Side chains at the interface of a nanobody and a bacterial nucleotidyl transferase domain protein

The target is a bacterial polymerase nucleotidyl transferase domain-containing protein: MDPLIEAHRQEILRLARKRGAERIRVFGSMAADRATETSDIDFLVEMQKGKSAFALGGLLKDLEDVLGRPVDMTTPNALHPAIRDKILREAVEL

The starting binder is a nanobody of 121 residues: EVQLVESGGGLVQPGGSLRLSCAASGFTFSSYYMSWVRQAPGKGLEWIGRIDTGGTTDYNPSLKSLVTISRDNSKNTLYLQMNSLRAEDTATYYCATSPFPPTKPLLAHYWGQGTTVTVSS

Structure prediction before any mutation:
Amino acid sequence: MDPLIEAHRQEILRLARKRGAERIRVFGSMAADRATETSDIDFLVEMQKGKSAFALGGLLKDLEDVLGRPVDMTTPNALHPAIRDKILREAVEL
Amino acid sequence: EVQLVESGGGLVQPGGSLRLSCAASGFTFSSYYMSWVRQAPGKGLEWIGRIDTGGTTDYNPSLKSLVTISRDNSKNTLYLQMNSLRAEDTATYYCATSPFPPTKPLLAHYWGQGTTVTVSS
């Protein structure tokens, strides 16, 4: 796990809970220790039942503000089947 | 409910041209980034390009000379024009979108079912 994520772990978890996320994971370069100073941050999020994709936009903005980096955010069900298993295996729990 | 429906696929000869369409509904089309992605048989997803709300396009560099993405906001329709088609362009073509612009081109939130293009003599 990249040190940037570790440094902000508790705030990330607080913001995720605030926005209605039941589960938040990191994938991509930040999870694989391949990140650079310009790497974006990829989150895999599972929302509470009844929360819409609109709630993801709020969490995305919150996390970009905290982390100072571009953030991608998606859910397991939104992933195209061709890439879903790879991303699920790669993802690391916060 | 967001829906994306691709059409215009079919059999085309090498060297031919084809225009694909993606009909969109259930959201304010003019406010969303739109993308095209393809998957050749037995291969992974390959991002083709994106068009923003103002009509600015960004393409996969390896495909840039072969494709043109456009949109018609009055018809809620996204287009992919493909020219000089080759056998390796045989694939299922998907349109895709997200409520916010992703930094990674394959992480869209909404996907169509795809339309199949076969380039063969």

The site has an acidic patch at target Asp40, Asp42 and Asp72, a nonpolar helical surface at Leu56, Gly57 and Leu60, and a loop carrying His80, Ala82 and Ile83. Numbering runs sequentially along each chain, without an antibody scheme. All structures here are modeled, and the effects on binding are estimates that no experiment has tested.

The starting nanobody works mostly through its CDR3 loop. Its Phe100 lies on the helical surface, Thr103 and Lys104 meet the acidic patch, Leu107 rests against target Phe27 and Asp72, and His109 hydrogen-bonds to the backbone of target Met73. Framework residues Leu45, Tyr94 and Trp111 gather around target His80. Every mutation is in the binder and is made on the running best.

In trial 1, the predicted outcome of P99L+T103R for engagement of the target is a large improvement. Leu99 settles against target Ala53, which proline only grazed. Arg103 gives up threonine's side-chain hydrogen bonds to target Asp40 and Asp72, but forms a salt bridge with Glu64, lies along Pro70 and bonds to the Val71 backbone. Greater reach may help at either position, and both mutations are carried forward.

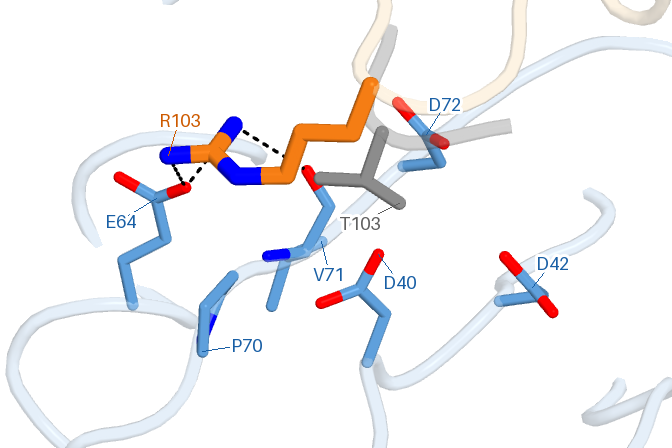
T103R, with the old side chain gray, the new one orange, and target residues including Asp40, Glu64 and Asp72 blue. Only one of the repeated predictions is pictured each time, with dashes for its possible hydrogen bonds; the description keeps to bonds found in a majority of the models.

Trial 2 is R103N+A108Y; relative to the running best, predicted binding deteriorates. Asn103 hydrogen-bonds to target Val71 and Asp72 but, being short and neutral, loses the Glu64 salt bridge and the Pro70 contact. Tyr108 engages the target no more than alanine did, while binder Phe100 slips off target Met73 and binder His109 off target Thr74.

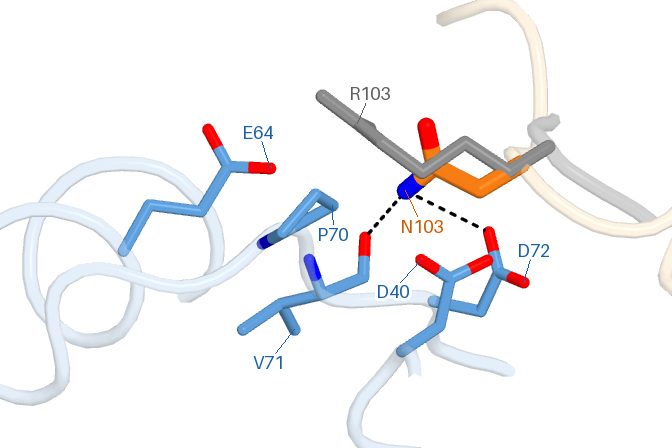
R103N beside target Asp40, Glu64, Pro70, Val71 and Asp72.

Trial 3 sets K104R+H109N against the running best: much weaker, by prediction. The variant cannot be placed reliably on the target, so we know only what was there before. Lys104 paired with target Asp42, and His109 bonded to the target's Met73 backbone while resting on Thr74 and Ala78. Keeping a positive charge at 104 and a hydrogen-bonding group at 109 is apparently not enough.

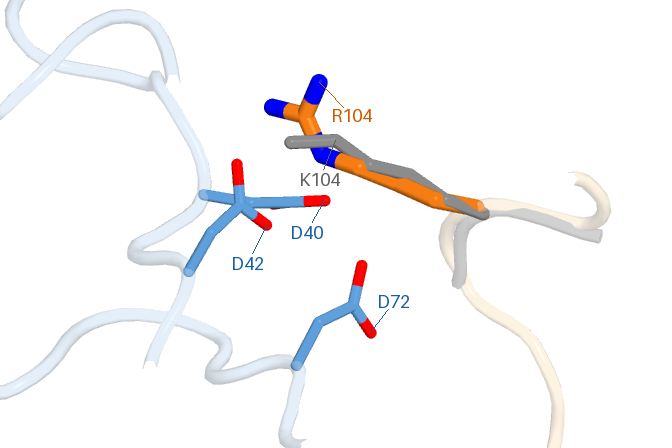
K104R with target Asp40, Asp42 and Asp72.

In trial 4, expected affinity for the target after T56S+A108P is reduced. Binder position 56, in CDR2, has no lasting contact either way, and position 108 stays at the fringe of target Thr74 and Ala78. Yet Phe100 loses target Met73, and Leu107 loses target Asp72. Proline restricts the backbone, so it may be shifting its neighbors in the loop.

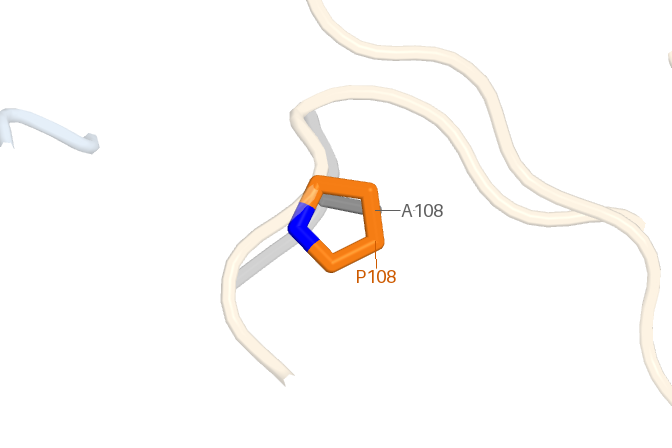
A108P, with no target residue near enough to be drawn.

In trial 5, the R103F+H109Q variant's engagement with the target is predicted to fade sharply. No dependable bound arrangement emerges. Phenylalanine cannot reproduce arginine's salt bridge to target Glu64, and glutamine lacks the ring that His109 laid against target Thr74 and Ala78, but this pair cannot tell us which matters.

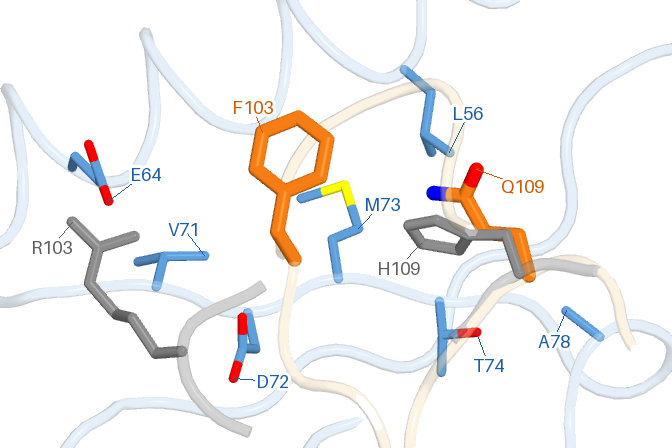
R103F+H109Q laid onto the earlier design's pose, near target Glu64, Asp72, Met73, Thr74 and Ala78.

In trial 6, the computed outcome of P102L is a large improvement in engagement. Proline only brushed target Asp72, whereas leucine fits against it, although binder Leu107 gives up its own contact there. This is a single mutation, so the credit is clear. Leucine cannot pair with a charge, which suggests a gain from shape, or from a backbone freed of proline's ring. Leu102 joins the running best.

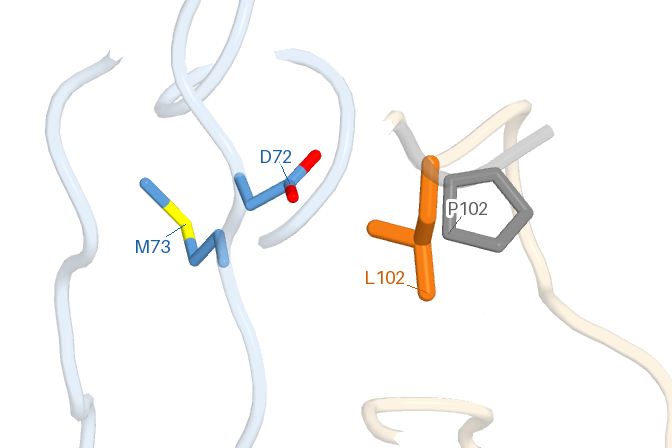
P102L next to target Asp72 and Met73.

Trial 7 is L99Y+L102E; relative to the running best, modeled binding deteriorates greatly. Tyr99 still reaches target Ala53, but Glu102 hardly meets target Asp72, and binder Lys104 now leans on that residue. Placing a carboxylate beside an acidic patch plausibly brings repulsion, though the bulkier residue at 99 may also contribute.

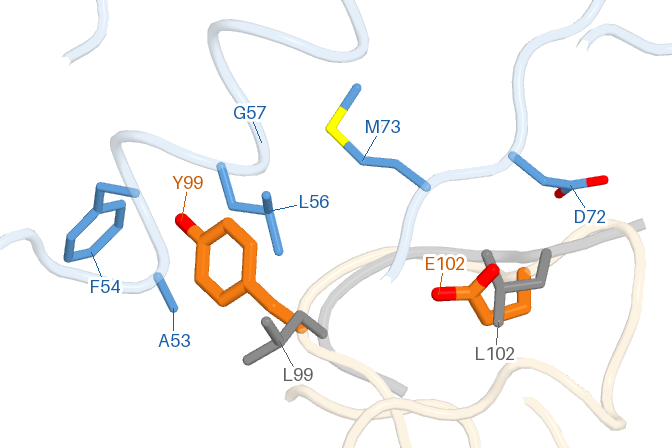
L99Y+L102E with target residues including Ala53, Leu56, Asp72 and Met73.

Trial 8 compares L102Y with the running best: predicted binding is much weaker. Tyrosine loses leucine's close fit to target Asp72. Binder Lys104 gains contact with target Asp40 and Asp72 but drops its Asp40 salt bridge, and His109 picks up target Ala78. Since tyrosine is neutral, charge cannot be the only concern at 102; the ring may simply fit poorly.

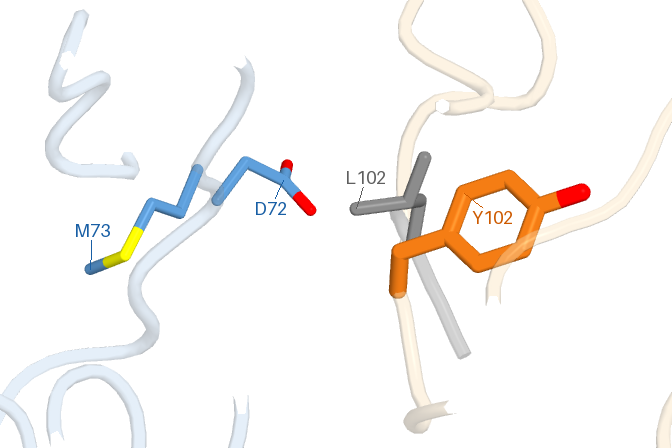
L102Y beside target Asp72 and Met73.

In trial 9, computed affinity after L102Y+L106Y is greatly reduced. Leu106 was only in glancing contact with target Ile83, and the variant gives no trustworthy complex to inspect. Tyrosine at 102 was already costly alone, so it could account for the result, and we learn little about position 106.

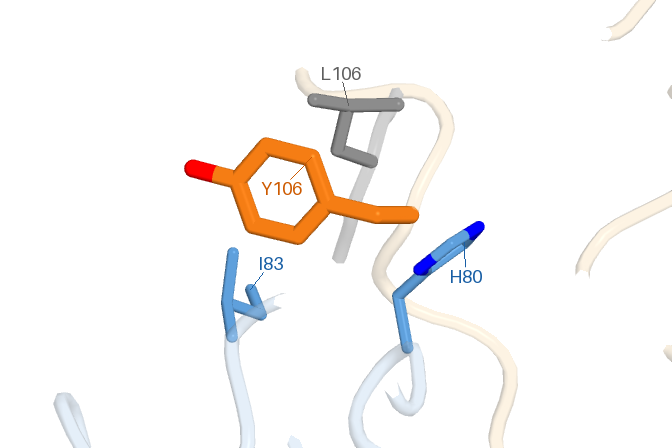
L106Y near target His80 and Ile83.

In trial 10, the L102K+L107N variant's engagement is expected to fall steeply. Polar side chains replace the leucines that lay against target Asp72 and Phe27, and the binder's placement becomes uncertain. Lysine might seem a natural partner for aspartate, but any attraction apparently fails to make up for what this pair removes.

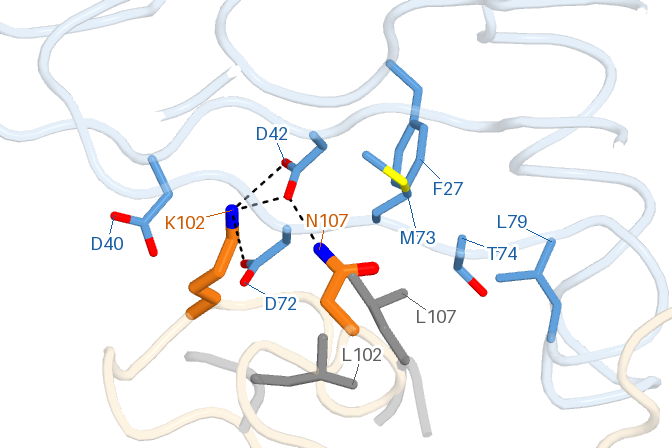
L102K+L107N among target residues including Phe27, Asp72 and Thr74.

In trial 11, the predicted outcome of L99R+K104T for engagement is a large loss. Arg99 finds no stable partner where leucine met target Ala53. Thr104 keeps the backbone hydrogen bond to target Asp72 and adds a side-chain bond, but forfeits lysine's salt bridges to Asp40 and Asp42. Binder Phe100 also leaves target Met73, so nonpolar and charged contacts go together and we cannot separate their costs.

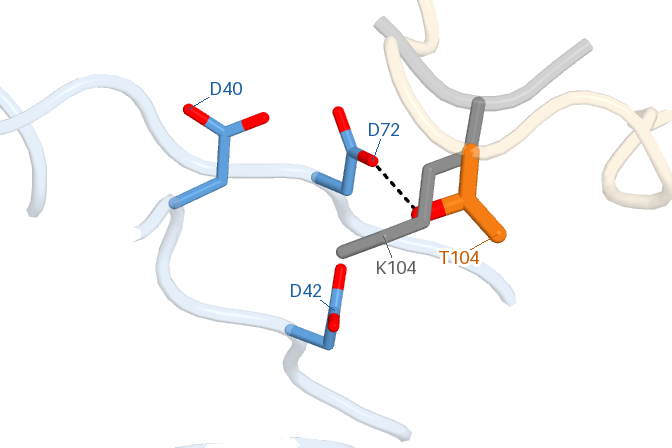
K104T facing target Asp40, Asp42 and Asp72.

Trial 12 is L102I; relative to the running best, computed binding deteriorates severely. Isoleucine only skims target Asp72, Leu99 loses target Ala53, and Phe100 loses target Met73. New contacts from binder Lys104 and His109 do not compensate. Isoleucine matches leucine in size and is just as nonpolar, but it branches next to the backbone, so exact shape at 102 probably affects how the surrounding loop sits.

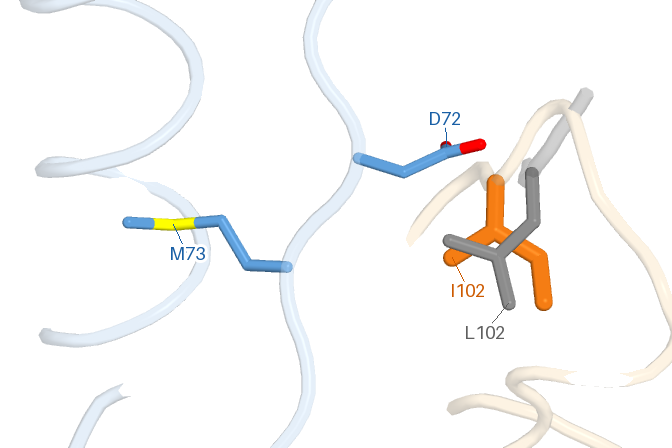
L102I alongside target Asp72 and Met73.

Trial 13 puts F100Y+R103Y against the running best: weaker in the model. Tyr100 holds target Leu56, Gly57 and Leu60 but loses Met73, perhaps because a hydroxyl suits that nonpolar surface poorly. In the running best, Arg103 now touches target Pro70 without a salt bridge. Tyr103 keeps that contact and the backbone bond to target Asp72, and spreads over Val71 and Asp72, yet the pair still falls short.

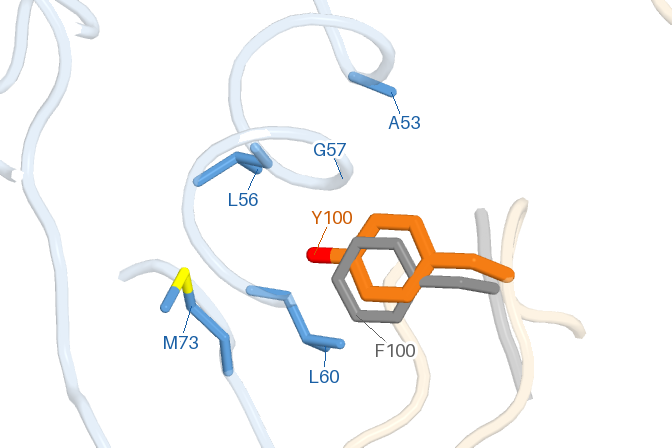
F100Y with target Ala53, Leu56, Gly57, Leu60 and Met73.

In trial 14, predicted affinity after K104H+H109Q is much reduced. His104 retains only the backbone bond to target Asp72, without lysine's salt bridges. Gln109 loses histidine's hydrogen bond to target Met73 and its contact with Thr74. The disturbance extends along the loop, as Leu99 leaves target Ala53 and Phe100 leaves target Gly57. His109 may help seat the loop, although it has not been changed alone.

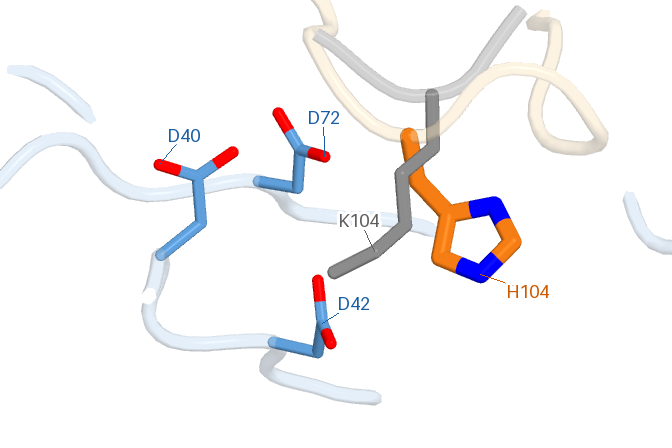
K104H near target Asp40, Asp42 and Asp72.

In trial 15, the R103F+L106Y variant's predicted engagement remains about steady. Phe103 keeps the backbone bond to target Asp72 and covers Pro70, Val71 and Asp72, while Tyr106 stays at the edge of target Ile83. Binder Leu107 regains target Asp72. This tolerance of phenylalanine points toward H109Q as the trouble in trial 5, though the background differs. Neither mutation is kept.

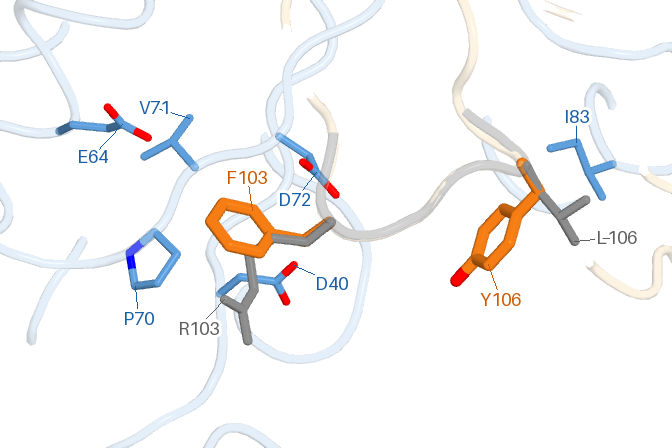
R103F+L106Y with target residues including Pro70, Val71, Asp72 and Ile83.

In trial 16, the modeled outcome of D58K+K104N for engagement is an improvement. Binder position 58, in CDR2, has no persistent contact before or after. Asn104 keeps the backbone bond to target Asp72 but loses the salt bridges to Asp40 and Asp42, so these appear dispensable here. In this variant Leu107 touches target Asp72, and Arg103 pairs with target Asp40. The contacts do not clearly explain the gain or assign it to one mutation, and both are carried forward.

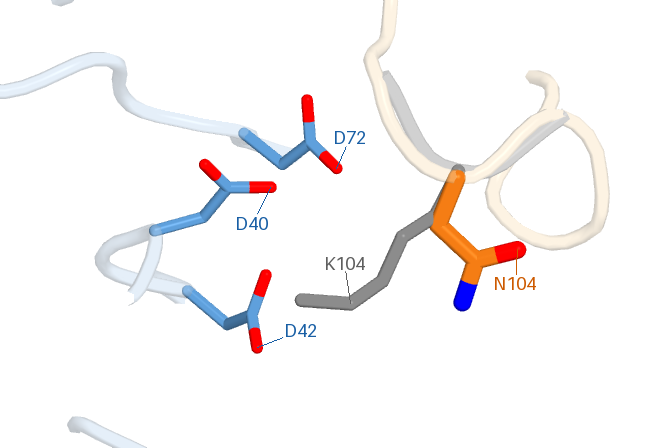
K104N beside target Asp40, Asp42 and Asp72.

Trial 17 is R103M+A108Y; relative to the running best, expected binding deteriorates sharply. Met103 lies against target Asp40, Pro70 and Asp72 but cannot form arginine's salt bridge with Asp40. Tyr108 remains peripheral, while its neighbor Leu107 loses both its contact and its backbone bond with target Thr74. The charge at 103 may matter more once Lys104 is gone, or bulk at 108 may displace the loop.

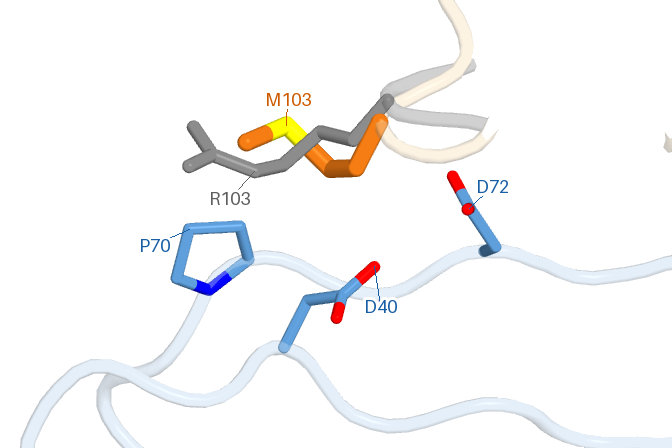
R103M next to target Asp40, Pro70 and Asp72.

Trial 18 weighs L99H+L107N against the running best: weaker, by prediction. His99 still meets target Ala53. Asn107 keeps target Phe27 and Thr74, including the backbone bond, but no longer reaches Asp72. With most contacts preserved, a reasonable inference is that polar groups serve less well than leucine against a methyl group or an aromatic ring.

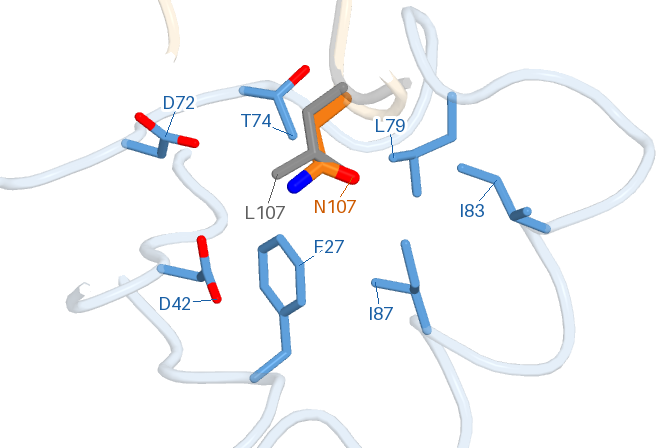
L107N among target residues including Phe27, Asp72, Thr74 and Leu79.

The best design overall is the one from trial 16. It carries D58K+P99L+P102L+T103R+K104N, has a confidently modeled interface, and is predicted to bind far better than the start.

Its sequence is: EVQLVESGGGLVQPGGSLRLSCAASGFTFSSYYMSWVRQAPGKGLEWIGRIDTGGTTKYNPSLKSLVTISRDNSKNTLYLQMNSLRAEDTATYYCATSLFPLRNPLLAHYWGQGTTVTVSS

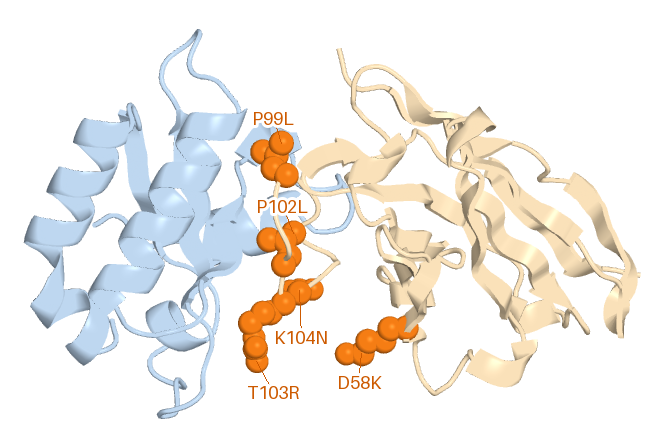
The whole final complex, with the target pale blue, the binder pale orange, and side chains that differ from the start as orange spheres.

So what does this target want from a binder? The predictions favor a CDR3 loop hydrogen-bonded along the target strand from Asp72 to Thr74, through the binder's backbone at 103, 104 and 107 and through His109. Around those bonds they favor nonpolar side chains: Leu99 on target Ala53, Phe100 across the target helix and Met73, and Leu107 on target Phe27. The clearest preference is for leucine at 102, where proline, isoleucine and tyrosine each do far worse in direct comparisons. Framework Leu45, Tyr94 and Trp111 surround target His80, though no trial varies them.

At the acidic patch, the predictions favor arginine at binder position 103, with phenylalanine tolerated in one variant that retains Lys104. Asparagine serves at 104, at least alongside Lys58, so the aspartates need not all have a charged partner. On the less certain evidence of paired mutations, the predictions argue against replacing His109, putting polar residues at 99 or 107, adding a hydroxyl at 100 or a charge at 102, and exchanging the small Ala108 for tyrosine or proline.